Designing a minibinder against bacterial 4-hydroxybenzoyl-CoA thioesterase

The target is a bacterial 4-hydroxybenzoyl-CoA thioesterase: MPTHTTRYRVIYGDTDQMGVVYYANYLRFFEMGRAAMFRHLGVSYREIEARGYVLPVSEAFCKYHASARYDDVILIETALDSGIRGGIKFNYTIHREADGVSLATGHTRHACITSEGRVVRPPQFLRELLVRKDGGGK

The starting binder is: GRRSPEAIELTVKVEMRLARPGELVYTIDMDFGGRIVRVTATADFRNRVLTVRSDDRNRRDLRLAREVVLLILSPEFDYAIVFRRS

Predicted starting complex, target first:
């Protein structure tokens, strides 16, 4: 199962007046993770779109365990769930680097949609990336 | 008892309908730990624009709902996102 870790330092723009991350921003952290993971596997979302496909979220779940604060470094661990048919699923775990505290866990599911708006199965080039073990390395 | 802070769960479910070629309409149901918010969004694939409109039966936490919708419907870096009042 492909995995990728993204390191991010929380900025004031992520936080409320108390310096605590707005909990909806954990969904943005999930997006950072899956975007970085696709790049690690050898393709960007921009390249997928250029081939005529988009991967909108069809379902999201986030469970919040503890708060991140301004200037915390967080580790966004993203895993591609290879057991999915008819779509793409990512699983996420977010920890604070300094103390290892779990901040959030969750998942997103994605439909694959053509430029004409039709829901389709992921095309073969995406399916081949979803089963790779080494991100196309030698 | 729960530990501090209390766990909060967010669930989002999206229905998608092709309104016309190159235009999808999304109906989005969000559950913020029991607080339900519904939003409609329209994606214009030709112009790469996402227009978000709130349901008039939504709760007062529409700012948070808009942020969630943007985060789940936006592609990583390639879409212009436009807010419209319903």

All structures and outcomes here are computed from predictions of the binding interface, not measured.

Q: What does the double swap E9D+F32L do to the starting binder?

A: It is predicted to be neutral. On the binder's first strand, E9 lies against target F61 and K63. The shorter D9 leaves F61 but forms a salt bridge with K63 and a hydrogen bond to the backbone of target Y64. On the second strand, L32 loses the contact F32 makes with target Y23. A gain may be cancelling a loss. The starting binder remains the working design.

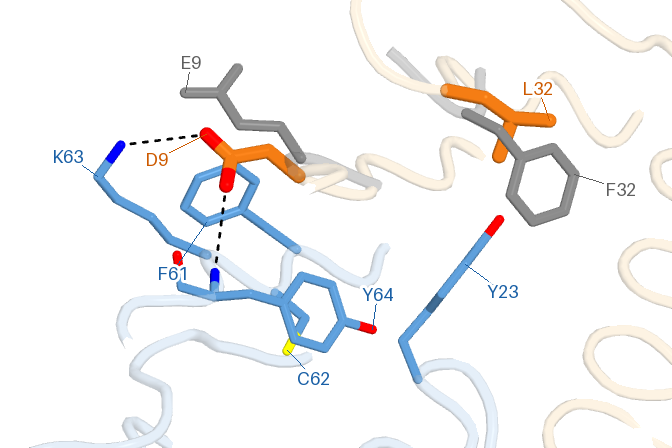
E9D+F32L with target Y23, F61, K63 and Y64, showing old side chains in gray, new ones in orange and target residues in blue. Throughout, dashed lines are the polar contacts of just the one model drawn; the discussion ignores those that don't recur across predictions.

Q: How does I72M, in the binder's helix, fare?

A: Predicted binding is about the same. I72 rests against target V57, whereas the flexible methionine only grazes P56 and V57. Binder R63, L64 and L71 pick up target Y22, A24 and E31, respectively, while binder V68 leaves target L27 and L71 leaves target R28. The packing seems merely redistributed, and I72 stays.

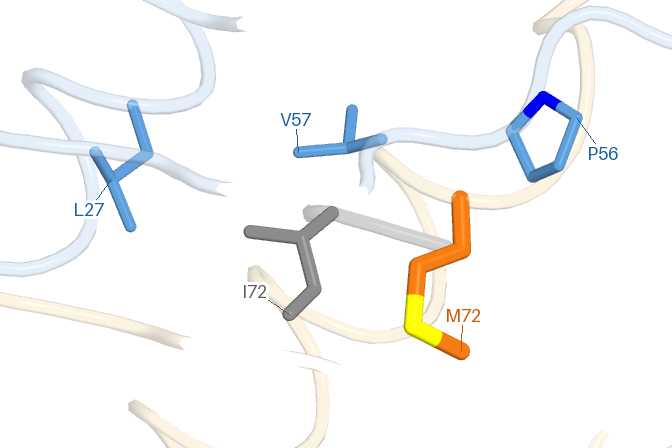
I72M beside target L27, P56 and V57.

Q: What happens when E76D shortens an acidic side chain in a binder loop?

A: The swap is computed to be neutral and is not kept. E76 sits against target Y45. D76 instead meets target P56 and hydrogen-bonds to the backbone of V57, while binder P75 gains contact with target E31. The two arrangements appear to be of similar worth.

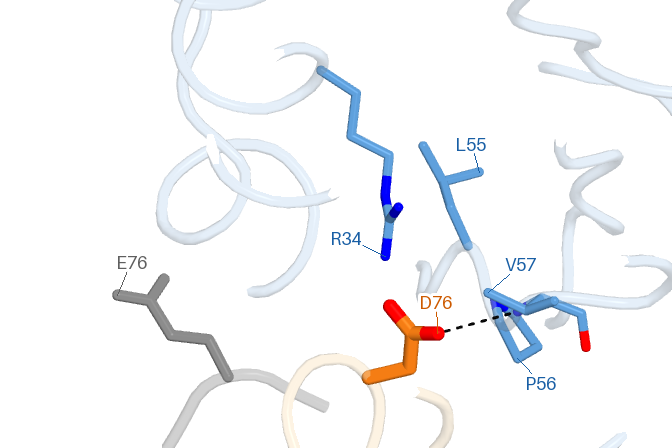
E76D with target R34, L55, P56 and V57, the old binder overlaid on the new pose.

Q: What is the effect of L73F, just past the binder's helix?

A: Predicted binding is weaker, so L73 stays. The leucine has no consistent contact with the target, and the mutant cannot be placed reliably. The larger ring might disturb the binder's own packing, but the contacts do not explain the result.

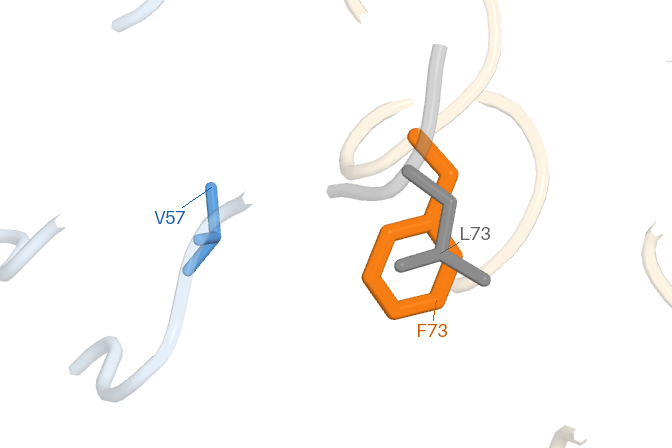
L73F shown with target V57.

Q: What comes of putting a positive charge in the binder loop with P75R?

A: Predicted binding is essentially unchanged. P75 only brushes target E31, and the arginine finds no lasting partner, so there seems to be little lost or gained. The working design keeps its proline.

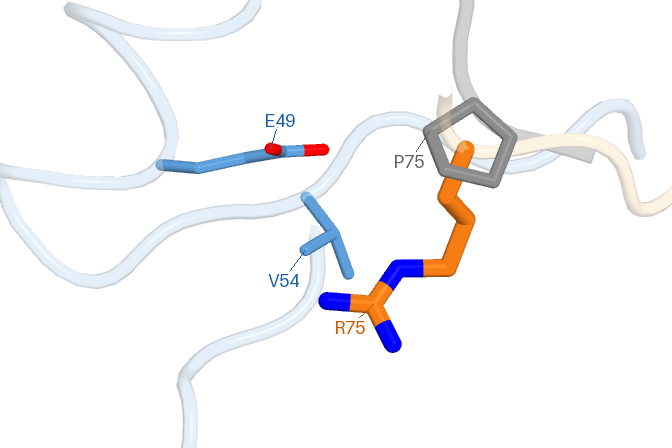
P75R shown with target E49 and V54.

Q: How does I8T, just before the binder's first strand, turn out?

A: It is computed to be favorable. Both residues make a backbone hydrogen bond with target Y64, but the smaller, polar threonine gives up isoleucine's packing against that tyrosine. Elsewhere, binder P75 settles against target E31 and binder E76 against target L55. The benefit may come from how the binder sits overall, since position 8 itself gains no contact. I8T enters the working design.

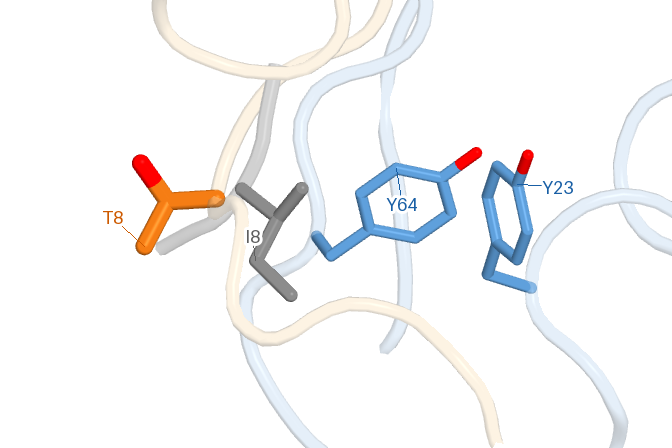
I8T beside target Y23 and Y64.

Q: With T8 in place, what does V12E do in the binder's first strand?

A: Predicted binding is far weaker, and the swap is dropped. V12 pairs its backbone with target A60 and packs against the same residue, whereas the glutamate mutant has no dependable placement. A likely reason is that a charge is costly to bury at this nonpolar spot in the middle of the paired strand.

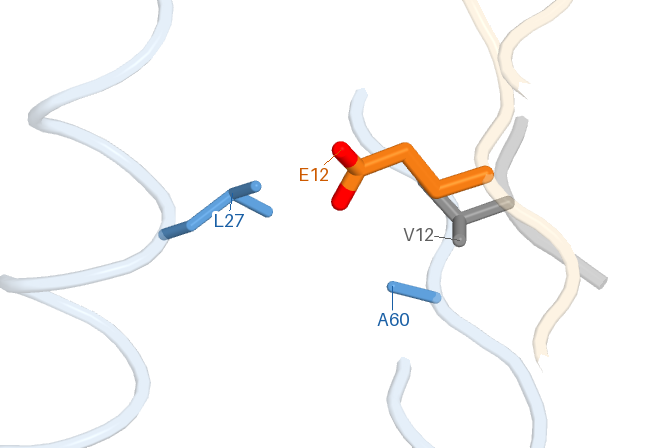
V12E with target L27 and A60, the mutant overlaid on the earlier design's pose.

Q: What does E9D do as a single swap in the working design?

A: It is predicted to be deleterious. E9 lies on target F61, while D9 only skims K63, and the binder shifts. Binder T8 loses its backbone bond to target Y64, and binder K13 and M16 come away from target E59 and A111. New contacts from binder R63 and L64 to target Y22 and A24 apparently do not compensate. The earlier, neutral mutant with D9 differs at positions 8 and 32, so its salt bridge may depend on those surroundings. E9 stays.

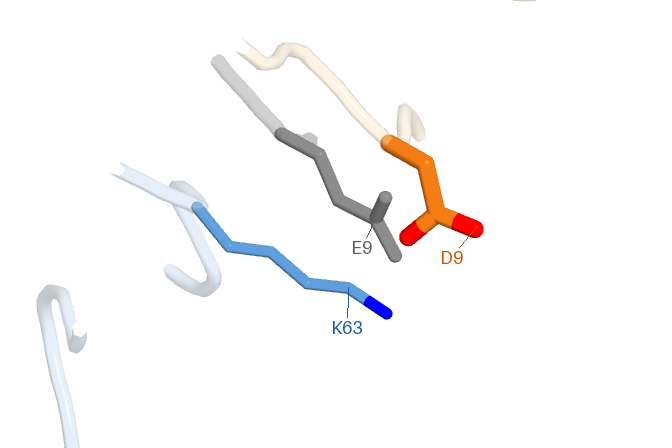
E9D with target K63, the old binder overlaid on the new pose.

Q: What about T11R, on the same binder strand?

A: Predicted binding is stronger. T11 makes only glancing contact with target A60 and F61, whereas R11 packs against F61, although binder K13 loses touch with target E59. Arginine's long chain and flat end suit an aromatic ring, which plausibly accounts for the gain. The working design now carries I8T+T11R.

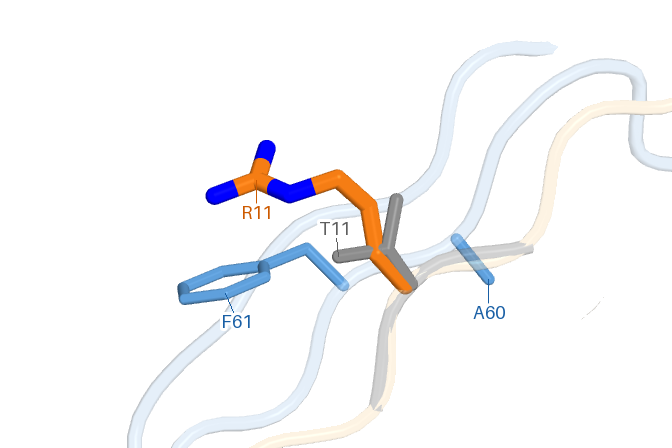
T11R beside target A60 and F61.

Q: How does the binder's helix take V68L?

A: The swap is computed to be unfavorable. V68 touches target Y23 and L27, while leucine keeps L27 and trades Y23 for A24. Although leucine generally suits helices, its longer shape may fit this patch less well. V68 is retained.

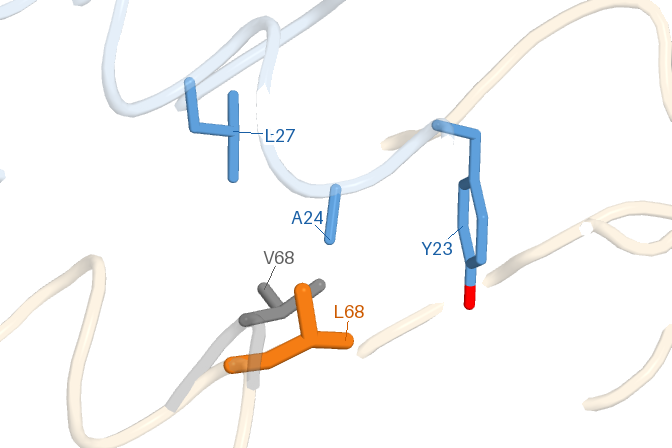
V68L beside target Y23, A24 and L27.

Q: What follows from L24M, on the binder's second strand?

A: It is predicted to be neutral. Methionine keeps leucine's contact with target I113 and also reaches G117. Binder F45 gains target E116, and binder L71 and I72 gain target L27, while binder E76 loses target L55. The added contacts bring no clear advantage, and L24 stays.

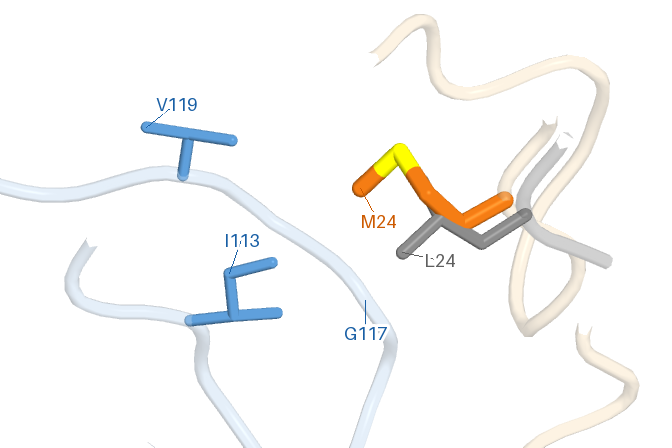
L24M beside target I113, G117 and V119.

Q: What does P75R do now that the binder carries I8T+T11R?

A: Here predicted binding is weaker. P75 now rests on target E31, and arginine keeps that contact and adds a salt bridge. Binder F45 gains target E116, but binder E67 loses its packing on target Y22. An exposed salt bridge may be worth too little to replace a rigid proline that has found a seat, which would also fit the neutral result when P75 only brushes E31. The swap is set aside.

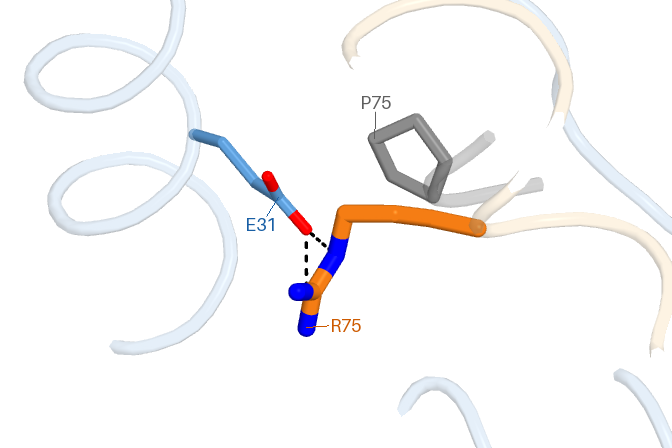
P75R beside target E31.

Q: How does R3W, near the binder's N terminus, fare?

A: It is predicted to be deleterious, so R3 stays. The arginine lies along target loop residues Q17 and M18, whereas tryptophan holds no stable contact. Binder F45 gains target E116, but that seems not to make up for the loss at the loop.

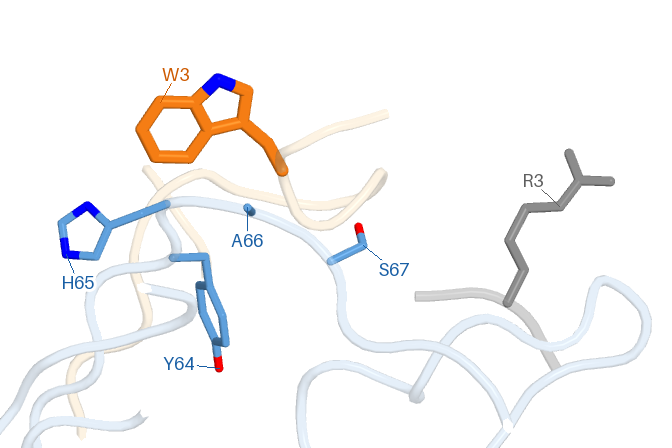
R3W with target Y64, H65, A66 and S67, the old binder overlaid on the new pose.

Q: What happens when V12A trims a side chain on the binder's first strand?

A: The mutant is computed to be unfavorable. Alanine preserves the backbone hydrogen bond with target A60 but loses valine's packing there. Together with V12E, this suggests that the position needs nonpolar bulk as well as backbone pairing. V12 remains.

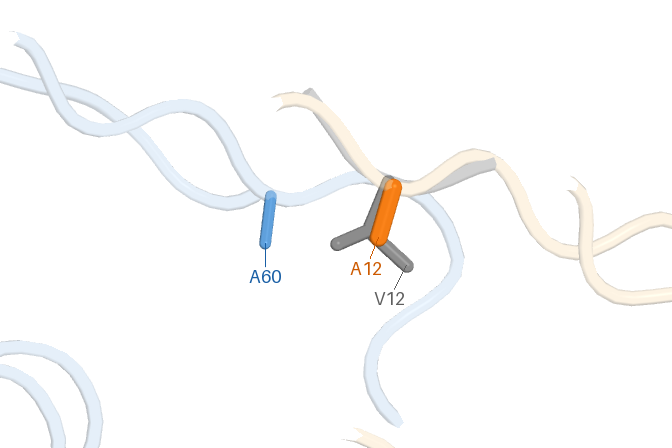
V12A beside target A60.

Q: What is the result of R2H+L10W in the binder?

A: Predicted binding is much weaker. R2 hydrogen-bonds to the backbones of target G13 and T15, pairs its own backbone with Q17 and leans on Y22; H2 holds none of these. W10 keeps leucine's contact with target L27 and backbone bond to C62, spreads over Y23, F30, A60, F61, C62 and Y64, and hydrogen-bonds to Y64. Binder L71 gains target L27, but binder V12 and E67 lose their packing on target A60 and Y22. The lost arginine, crowding by tryptophan or both could be responsible. Neither swap is kept.

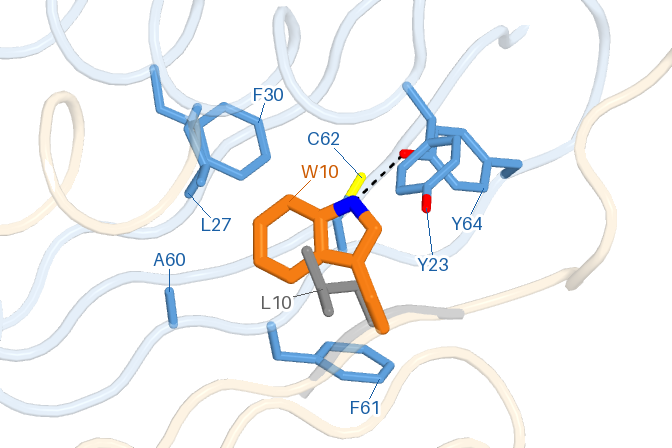
L10W among target Y23, L27, F30, A60, F61, C62 and Y64.

Q: What is the result of V14I+F77M in the binder?

A: The pair is predicted to be beneficial. On the first strand, I14 keeps valine's backbone bond and packing with target S58. In the loop, F77 lies on target V54, while M77 lies on P56, which binder E76 vacates. Binder F45 and I72 also gain target I113 and L27. Nonpolar packing may be better overall, though neither swap can be credited alone. Both join the working design.

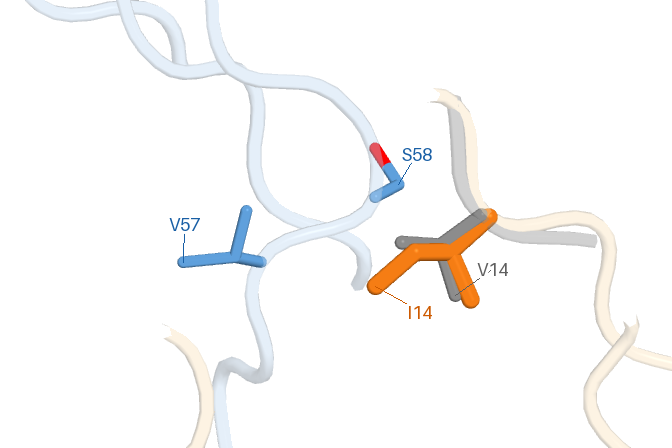
V14I beside target V57 and S58.

Q: What does A7P do in the binder's N-terminal loop?

A: Predicted binding is about level. A7 lightly touches target Y64, whereas P7 and its binder neighbor E6 both meet target Y23. Binder R2, however, loses its hydrogen bonds to target G13 and T15 and its contact with D16. Stiffening the loop may exchange one foothold for another, and A7 stays.

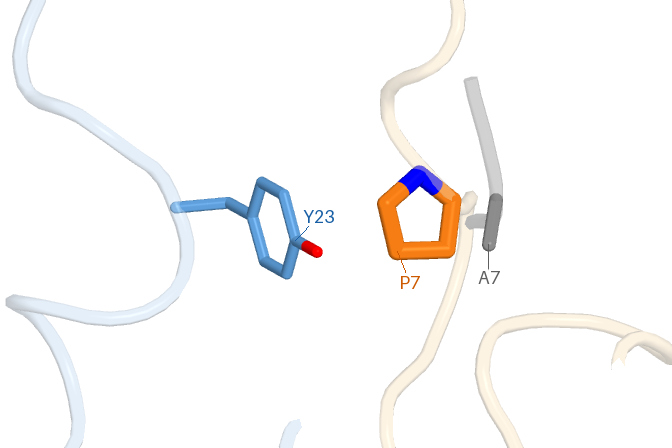
A7P beside target Y23.

The best design overall carries I8T+T11R+V14I+F77M, and its predicted binding is far stronger than that of the starting binder: GRRSPEATELRVKIEMRLARPGELVYTIDMDFGGRIVRVTATADFRNRVLTVRSDDRNRRDLRLAREVVLLILSPEMDYAIVFRRS

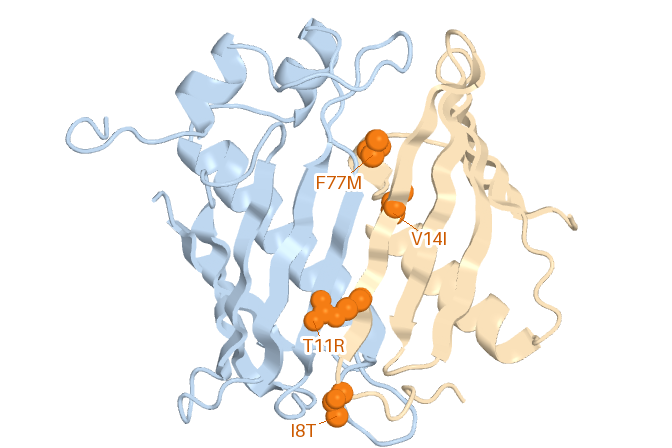
The final complex, with the target in pale blue, the binder in pale orange and the side chains of I8T+T11R+V14I+F77M as orange spheres.

Against this target, the predictions favor a binder strand paired with the target's own, the backbones of binder positions 8, 10, 12 and 14 bonding to target Y64, C62, A60 and S58. Along it they prefer threonine to isoleucine at 8, side chains long enough to lie on target F61 at 9 and 11 (glutamate and arginine), and a branched, nonpolar valine at 12. Isoleucine at 14 is favored together with methionine at 77, which meets target P56.

Around the strand, the favored design covers target L27 with the medium-sized nonpolar binder residues L10, V68 and I72, and target I113 with binder L24 and F45. Binder R2 and R3 hold the target loop from G13 to M18, and binder R48 forms a salt bridge with target E49.

In the binder, the predictions argue against glutamate or alanine at 12, aspartate alone at 9, leucine at 68, phenylalanine at 73, tryptophan at 3 and the R2H+L10W pair, and they show no benefit from arginine at 75. They favor keeping the strand pairing and the hold on the target loop intact over adding contacts or salt bridges for their own sake.